# Antibody variants against ribosomal protein bL28

The binder covered a mostly helical patch of bacterial large ribosomal subunit protein bL28, where nonpolar side chains and exposed backbone lay among charged residues. It was an antibody Fv, with heavy (HC) and light (LC) chains each numbered sequentially. All structures were model-generated, and the binding effects were predicted from them rather than measured.

Target sequence: MSKCEITGKGPVVKNLVSHSNIKTKTTAQPNVQKKRIFSRSLNAMVRLNIATSALRDMEHVGGFDAYILGTNDATLSKRAMAVKMRIKKKISSKK

Starting design: VH: QVQLVQSGAEVKKPGSSVKVSCKASGGSLDNLVIHWVRQAPGQGLEYLGYILMEYGYANYNEKFKGRVTITADKSTSTAYMELSSLRSEDTAVYYCARSILFDPSQAFKYWGQGTMVTVSS VL: DVVMTQSPLSLPVTLGQPASISCRSSQSLVDDDGDNYLYWFQQRPGQSPRRLIYKASNRSSGVPDRFSGSGSGTDFTLKISRVEAEDVGVYYCMQDFKIQPTFGQGTKLEIK

This is the structural model for those sequences.
Amino acid sequence: MSKCEITGKGPVVKNLVSHSNIKTKTTAQPNVQKKRIFSRSLNAMVRLNIATSALRDMEHVGGFDAYILGTNDATLSKRAMAVKMRIKKKISSKK
Amino acid sequence: QVQLVQSGAEVKKPGSSVKVSCKASGGSLDNLVIHWVRQAPGQGLEYLGYILMEYGYANYNEKFKGRVTITADKSTSTAYMELSSLRSEDTAVYYCARSILFDPSQAFKYWGQGTMVTVSS
Amino acid sequence: DVVMTQSPLSLPVTLGQPASISCRSSQSLVDDDGDNYLYWFQQRPGQSPRRLIYKASNRSSGVPDRFSGSGSGTDFTLKISRVEAEDVGVYYCMQDFKIQPTFGQGTKLEIK
Repeated sequence: MSKCEITGKGPVVKNLVSHSNIKTKTTAQPNVQKKRIFSRSLNAMVRLNIATSALRDMEHVGGFDAYILGTNDATLSKRAMAVKMRIKKKISSKK
Repeated sequence: QVQLVQSGAEVKKPGSSVKVSCKASGGSLDNLVIHWVRQAPGQGLEYLGYILMEYGYANYNEKFKGRVTITADKSTSTAYMELSSLRSEDTAVYYCARSILFDPSQAFKYWGQGTMVTVSS
Repeated sequence: DVVMTQSPLSLPVTLGQPASISCRSSQSLVDDDGDNYLYWFQQRPGQSPRRLIYKASNRSSGVPDRFSGSGSGTDFTLKISRVEAEDVGVYYCMQDFKIQPTFGQGTKLEIK
């Protein structure tokens, strides 16, 4: 099971409490897919494992660049962090 | 207290440029978005673009691409909107508005007082 | 572009009576979680816009409970249960679901 490289979301083990107070483990699975995503700043496609919810949030903020720039570094995979750093460098060099 | 304070009114000639400032106080730069919206006299609201303040990342309405430049000065928490090649149709009140990225409860919650820009010969 | 269409564009109302403003979008504004990215603003004469409603039905803090928003997908309504003198102004809907926010044309509310 892969995790979202931006939000860090992945499979979650949950305990269900029944009427008899018996706990049952279950897995809540986010919909994570491999995607090629266009970065306007990089003028290039990047490949990341992305949750469906993250793709929606990206649409609401007007694209991938704004989305990843606004995301907390702590939730990013190594690959996603490297992409974020490339975008930041590209933005600052345009000045 | 969150507050957006804009620069004062401007009178400009056709073909010149104007730069309007919007100082954001009372909050963190984290995920801070400043939008620019204008309103011609007697008309509705028209979106120009935004800037993500922390990184200076701007995004523009395609209608104004090439004429609008949005920038930020993080040290003063101030966003700037510059409109070039001014025409009489650009006469409007220019507003800034504040959102926090990923927080709809904060979307367009605070507005500046507006800056009147008059373009006349 | 997502086109936002308001009706009516002019709304004369008697003090104390209800008012209703319609907003339609050319595209659905509801996401997979059921959230509608539709906002309502009030602009009093000579003032900046003031956000009344976010996500179709959530009242902003400090907005009187006589204001309510409803609707989903493409059809939305702002209601004022009892119009007061300070409600005079222009009301705008706005979508923030797609890359570029877009506004309705505005509805001018007047006391007759």

Each trial was compared with the parent sequence, the best design up to that point. Binder residues carry HC or LC, and residues without a chain label belong to the target.

## The surface around H60 and L69

In trial 1, the HC L52D/LC D96N variant was predicted to perform far worse than the parent sequence. HC L52 had rested against L69, while LC D96 had only grazed H60. The variant could not be placed reliably on the target. Putting a carboxylate against a leucine was a plausible cost, although neither mutation was tested alone.

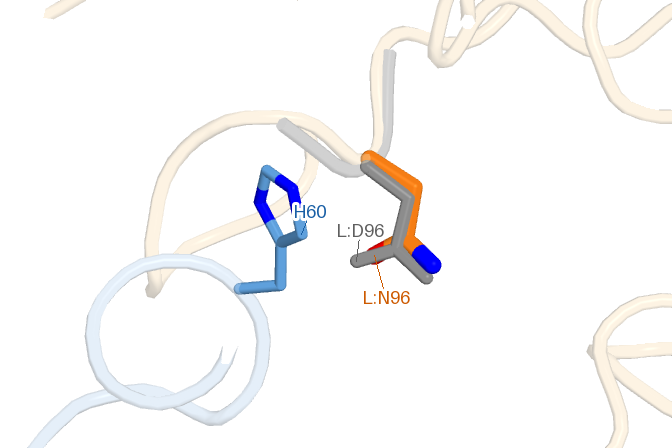
LC D96N near target H60, overlaid on the parent's pose, with the old side chain in gray, the new one in orange and the target in blue. The close-ups each come from a single predicted structure, whose polar contacts are dashed; the text follows the consensus of the predictions, so the two can differ.

The predicted effect of HC Y57D/LC Y37T, in trial 2, was much weaker binding. HC Y57 had lain across D65, A66, L69 and I91, and LC Y37 had both leaned on H60 and hydrogen-bonded to it. No dependable binding mode emerged. The loss of either ring may have mattered, as may repulsion between the new aspartate and D65.

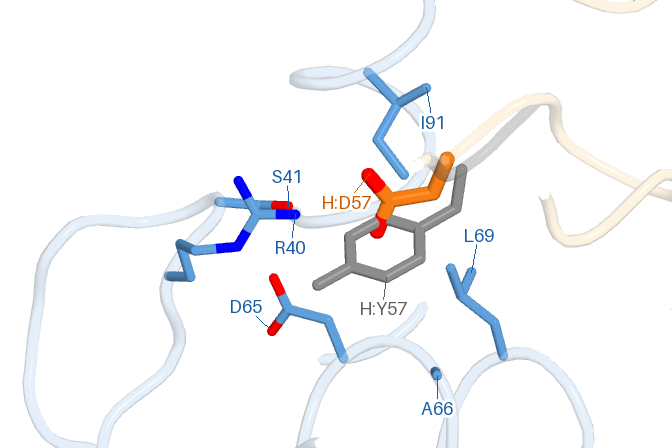
HC Y57D overlaid on the parent's pose, with target R40, S41, D65, A66, L69 and I91.

In trial 3, the predicted affinity of HC L101V sank far below that of the parent sequence. HC L101, in CDR-H3, had pressed against V61, and with valine the antibody's position became uncertain. Valine is also hydrophobic, but it is shorter and branches nearer the backbone, which suggested that this contact depended on reach and shape.

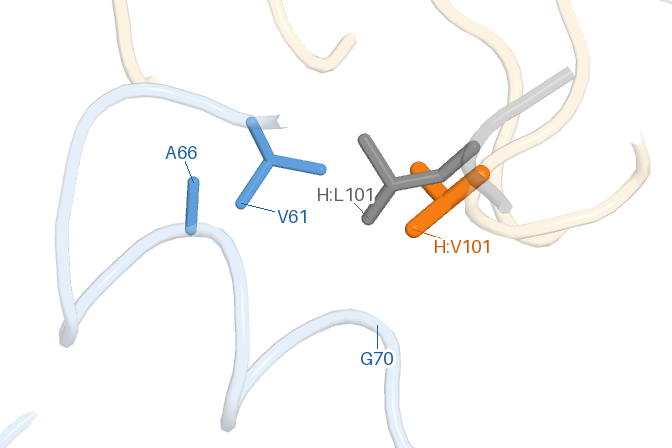
HC L101V with target V61, A66 and G70.

In trial 4, HC G56V/LC Y37L was computed to perform worse than the parent sequence. HC G56 had just brushed I91, and LC Y37 had held H60. The variant's own contacts could not be established. Leucine cannot supply tyrosine's side-chain hydrogen bond, and valine restricts a backbone that glycine leaves flexible, so either mutation could have been responsible.

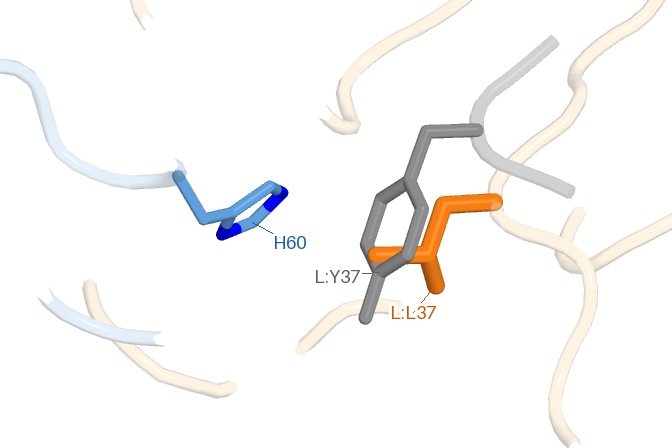
LC Y37L beside target H60.

## The CDR3 loops

Trial 5, HC F102W, was expected to weaken binding greatly. HC F102 had fitted against V61, Y67 and G70, whereas tryptophan yielded no trustworthy complex. The larger indole may have been too bulky for the space that the phenyl ring filled.

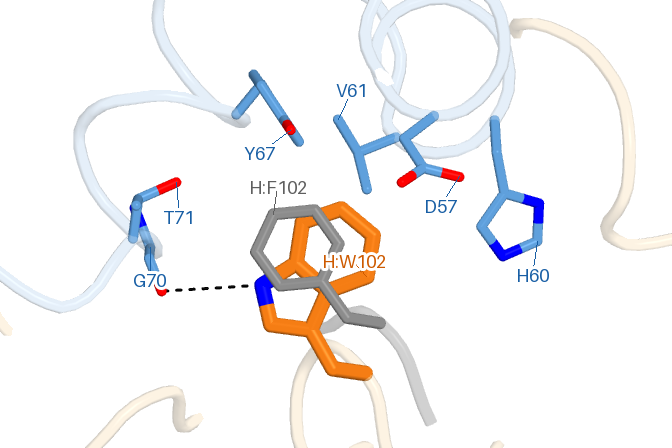
HC F102W among target D57, H60, V61, Y67, G70 and T71.

With LC K98M, in trial 6, modelled affinity fell far below that of the parent sequence. LC K98 had formed a salt bridge with E59, and the variant had no well-defined placement. Methionine keeps much of lysine's length without its charge, so the missing charge was a likely cause in this background. The starting design remained the parent sequence.

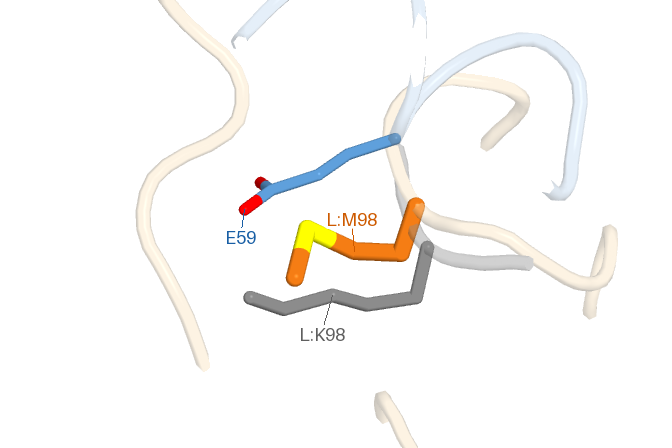
LC K98M beside target E59.

## CDR-H2 and the light-chain edge

In trial 7, HC A58P was predicted to outperform the parent sequence and was carried forward. HC A58 had made no lasting target contact, but the backbone of HC P58 hydrogen-bonded to R40, in a target loop. Proline has no amide hydrogen, so it would have accepted this bond through its carbonyl. Its ring may have held that group in a suitable orientation.

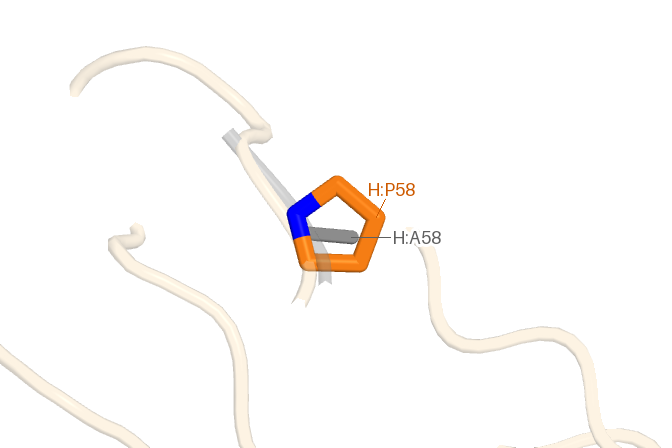
HC A58P, with no target residue near enough to be drawn.

The predicted effect of HC E54K/LC F97Y, in trial 8, was stronger binding, and both mutations entered the parent sequence. Neither glutamate nor lysine at HC 54 touched the target consistently. LC Y97 kept the backbone hydrogen bond to H60, although the packing that phenylalanine had made there was not seen in this model. These contacts did not explain the gain, and the trial could not separate the charge reversal from the added hydroxyl.

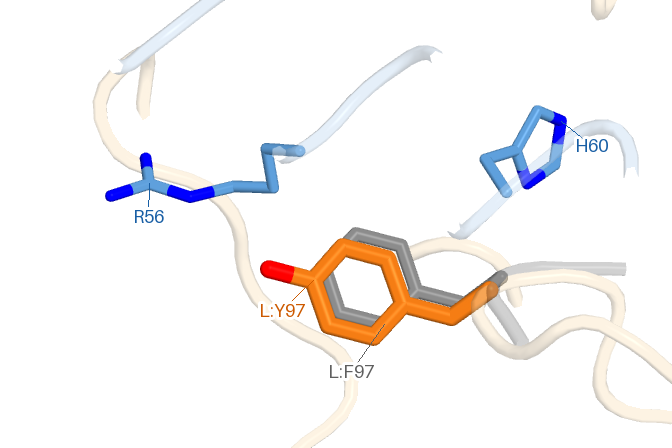
LC F97Y with target R56 and H60.

In trial 9, the expected affinity of HC Y50S dropped below that of the parent sequence. HC Y50 had sat against V61 and hydrogen-bonded to its backbone, while the much shorter serine made no stable contact. The hydrogen bond from HC N59 to the G62 backbone also disappeared, suggesting that the tyrosine helped align a neighboring contact.

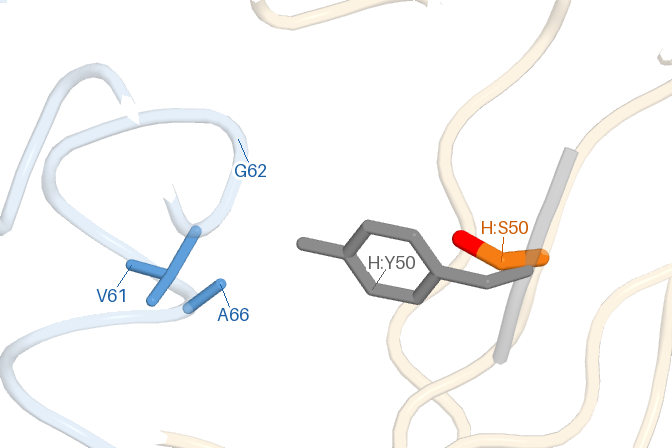
HC Y50S with target V61, G62 and A66.

In trial 10, LC D32S performed better than the parent sequence in the prediction and was kept. LC D32 had formed a salt bridge with R56, and serine made no persistent contact in its place. The contacts alone did not account for the improvement. One possibility was that the ion pair had not repaid the cost of shedding water and immobilizing its side chains.

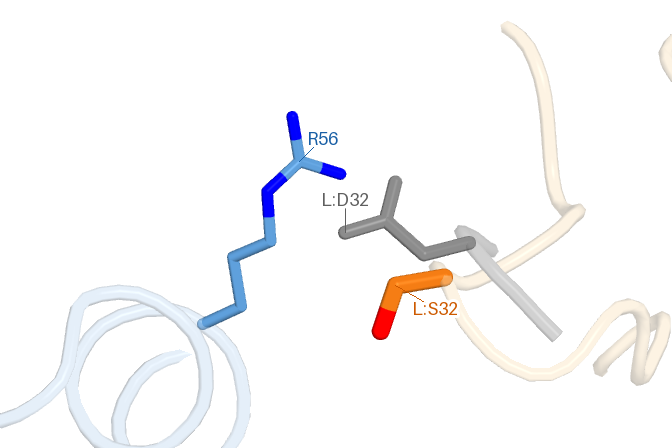
LC D32S beside target R56.

Trial 11, HC Y57L/P58S, was predicted to make binding much weaker. HC L57 still covered D65, A66, L69 and I91, but lacked the tyrosine's hydrogen bonds to R40 and D65 and its packing against R40. HC S58 lost the backbone bond to R40. A salt bridge between LC K98 and E59, absent from this parent, returned without making up the difference. Releasing R40 was a plausible cause, and both mutations had a part in that loss of contact.

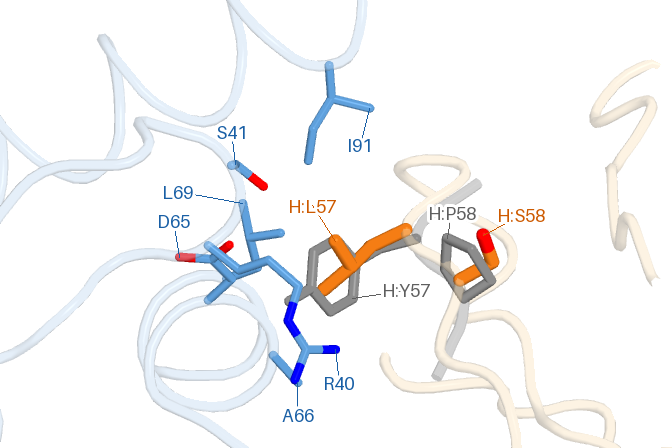
HC Y57L/P58S with target R40, S41, D65, A66, L69 and I91.

In trial 12, HC K54E/LC Y97F restored two starting residues, and computed affinity fell below that of the parent sequence. HC 54 again had no regular partner. LC Y97 in this parent both touched H60 and bonded to it through the backbone, whereas LC F97 kept only the packing. HC Y55 gained a hydrogen bond to the L69 backbone, apparently too little to compensate. The result agreed with trial 8.

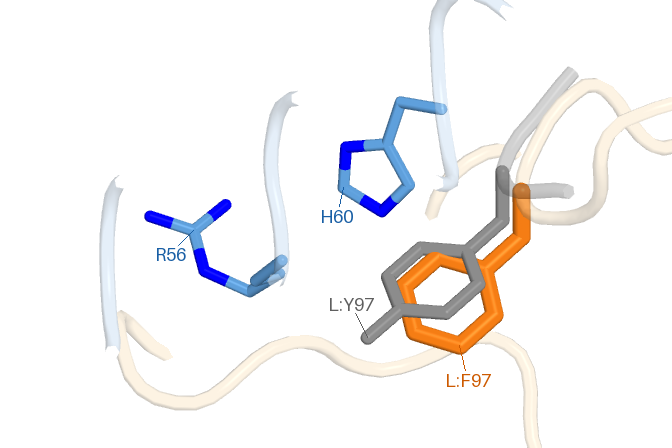
LC Y97F with target R56 and H60.

## The Y67 and G70 surface and the interface rim

In trial 13, HC F102H was predicted to fare worse than the parent sequence. Histidine stayed against Y67 and G70 but lost phenylalanine's contact with V61. Its smaller, more polar ring seemed unable to span the whole patch.

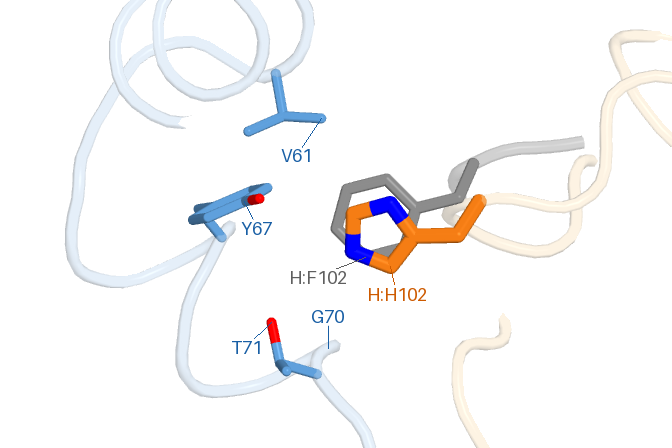
HC F102H with target V61, Y67, G70 and T71.

For HC K54E alone, in trial 14, the predicted effect was weaker binding. Neither residue engaged the target steadily, so the contacts offered no reason, and overall charge did not either, since the target is itself rich in lysine and arginine. The trial did isolate a preference for lysine over glutamate here, while the separate value of LC Y97 remained unknown.

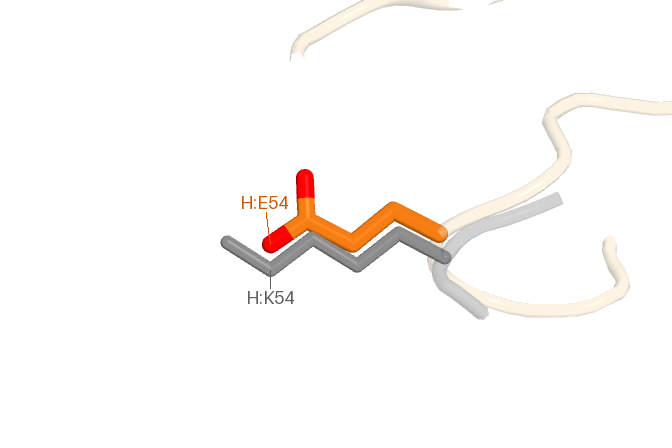
HC K54E, with no target residue close enough to be shown.

In trial 15, the predicted affinity of HC F102Y/LC Y37L sank far below that of the parent sequence. HC F102 had spanned V61, Y67 and G70, and LC Y37 had rested on H60. The variant gave no reliable bound arrangement. An added hydroxyl may have crowded the heavy-chain site while leucine removed a flat surface from H60, but their shares could not be separated.

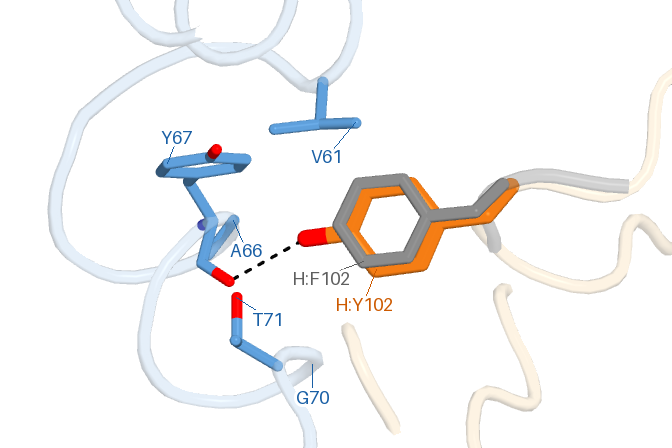
HC F102Y with target V61, A66, Y67, G70 and T71.

## The whole interface

The best design carried HC E54K/A58P and LC D32S/F97Y. It was predicted to bind far better than the starting design, and its interface was modelled with moderate confidence.

Final design: VH: QVQLVQSGAEVKKPGSSVKVSCKASGGSLDNLVIHWVRQAPGQGLEYLGYILMKYGYPNYNEKFKGRVTITADKSTSTAYMELSSLRSEDTAVYYCARSILFDPSQAFKYWGQGTMVTVSS VL: DVVMTQSPLSLPVTLGQPASISCRSSQSLVDSDGDNYLYWFQQRPGQSPRRLIYKASNRSSGVPDRFSGSGSGTDFTLKISRVEAEDVGVYYCMQDYKIQPTFGQGTKLEIK

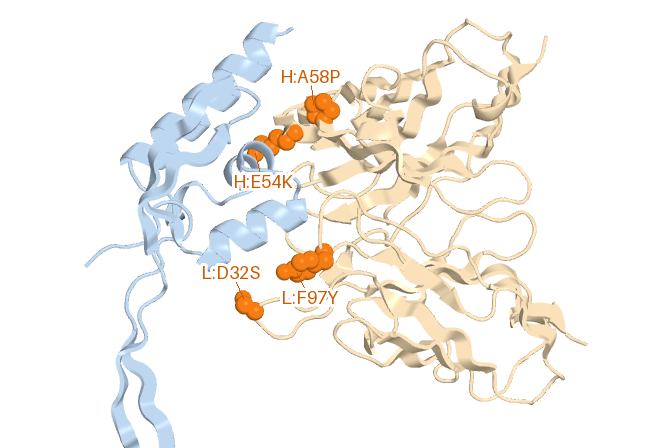
The final complex, with the target in pale blue, the binder in pale orange and the side chains that differ from the start as orange spheres.

The predictions favored closely fitted hydrophobic side chains over the target's helical surface: HC L52 on L69, HC L101 on V61, and HC F102 across V61, Y67 and G70. Tyrosine suited positions that combined packing with hydrogen bonding, notably HC Y50 at V61 and HC Y57 at R40 and D65, next to a proline at HC 58 whose backbone also engaged R40. HC N31, HC Y55, HC N59 and LC I99 added contacts but were never varied.

On the light chain, the predictions favored aromatic residues at LC 37 and LC 97 against H60, though that evidence came only from paired mutations. Charge preferences depended on position. Serine was preferred to a salt-bridging aspartate at LC 32, and lysine to glutamate at HC 54. Lysine also beat methionine at LC 98 in the starting design, although its bridge to E59 was absent from the final model.

The changes to avoid, by these predictions, were shortening HC Y50 or HC L101, giving HC 102 a larger or more polar ring, giving up the contacts with R40, and probably placing aspartate against the nonpolar surface around L69.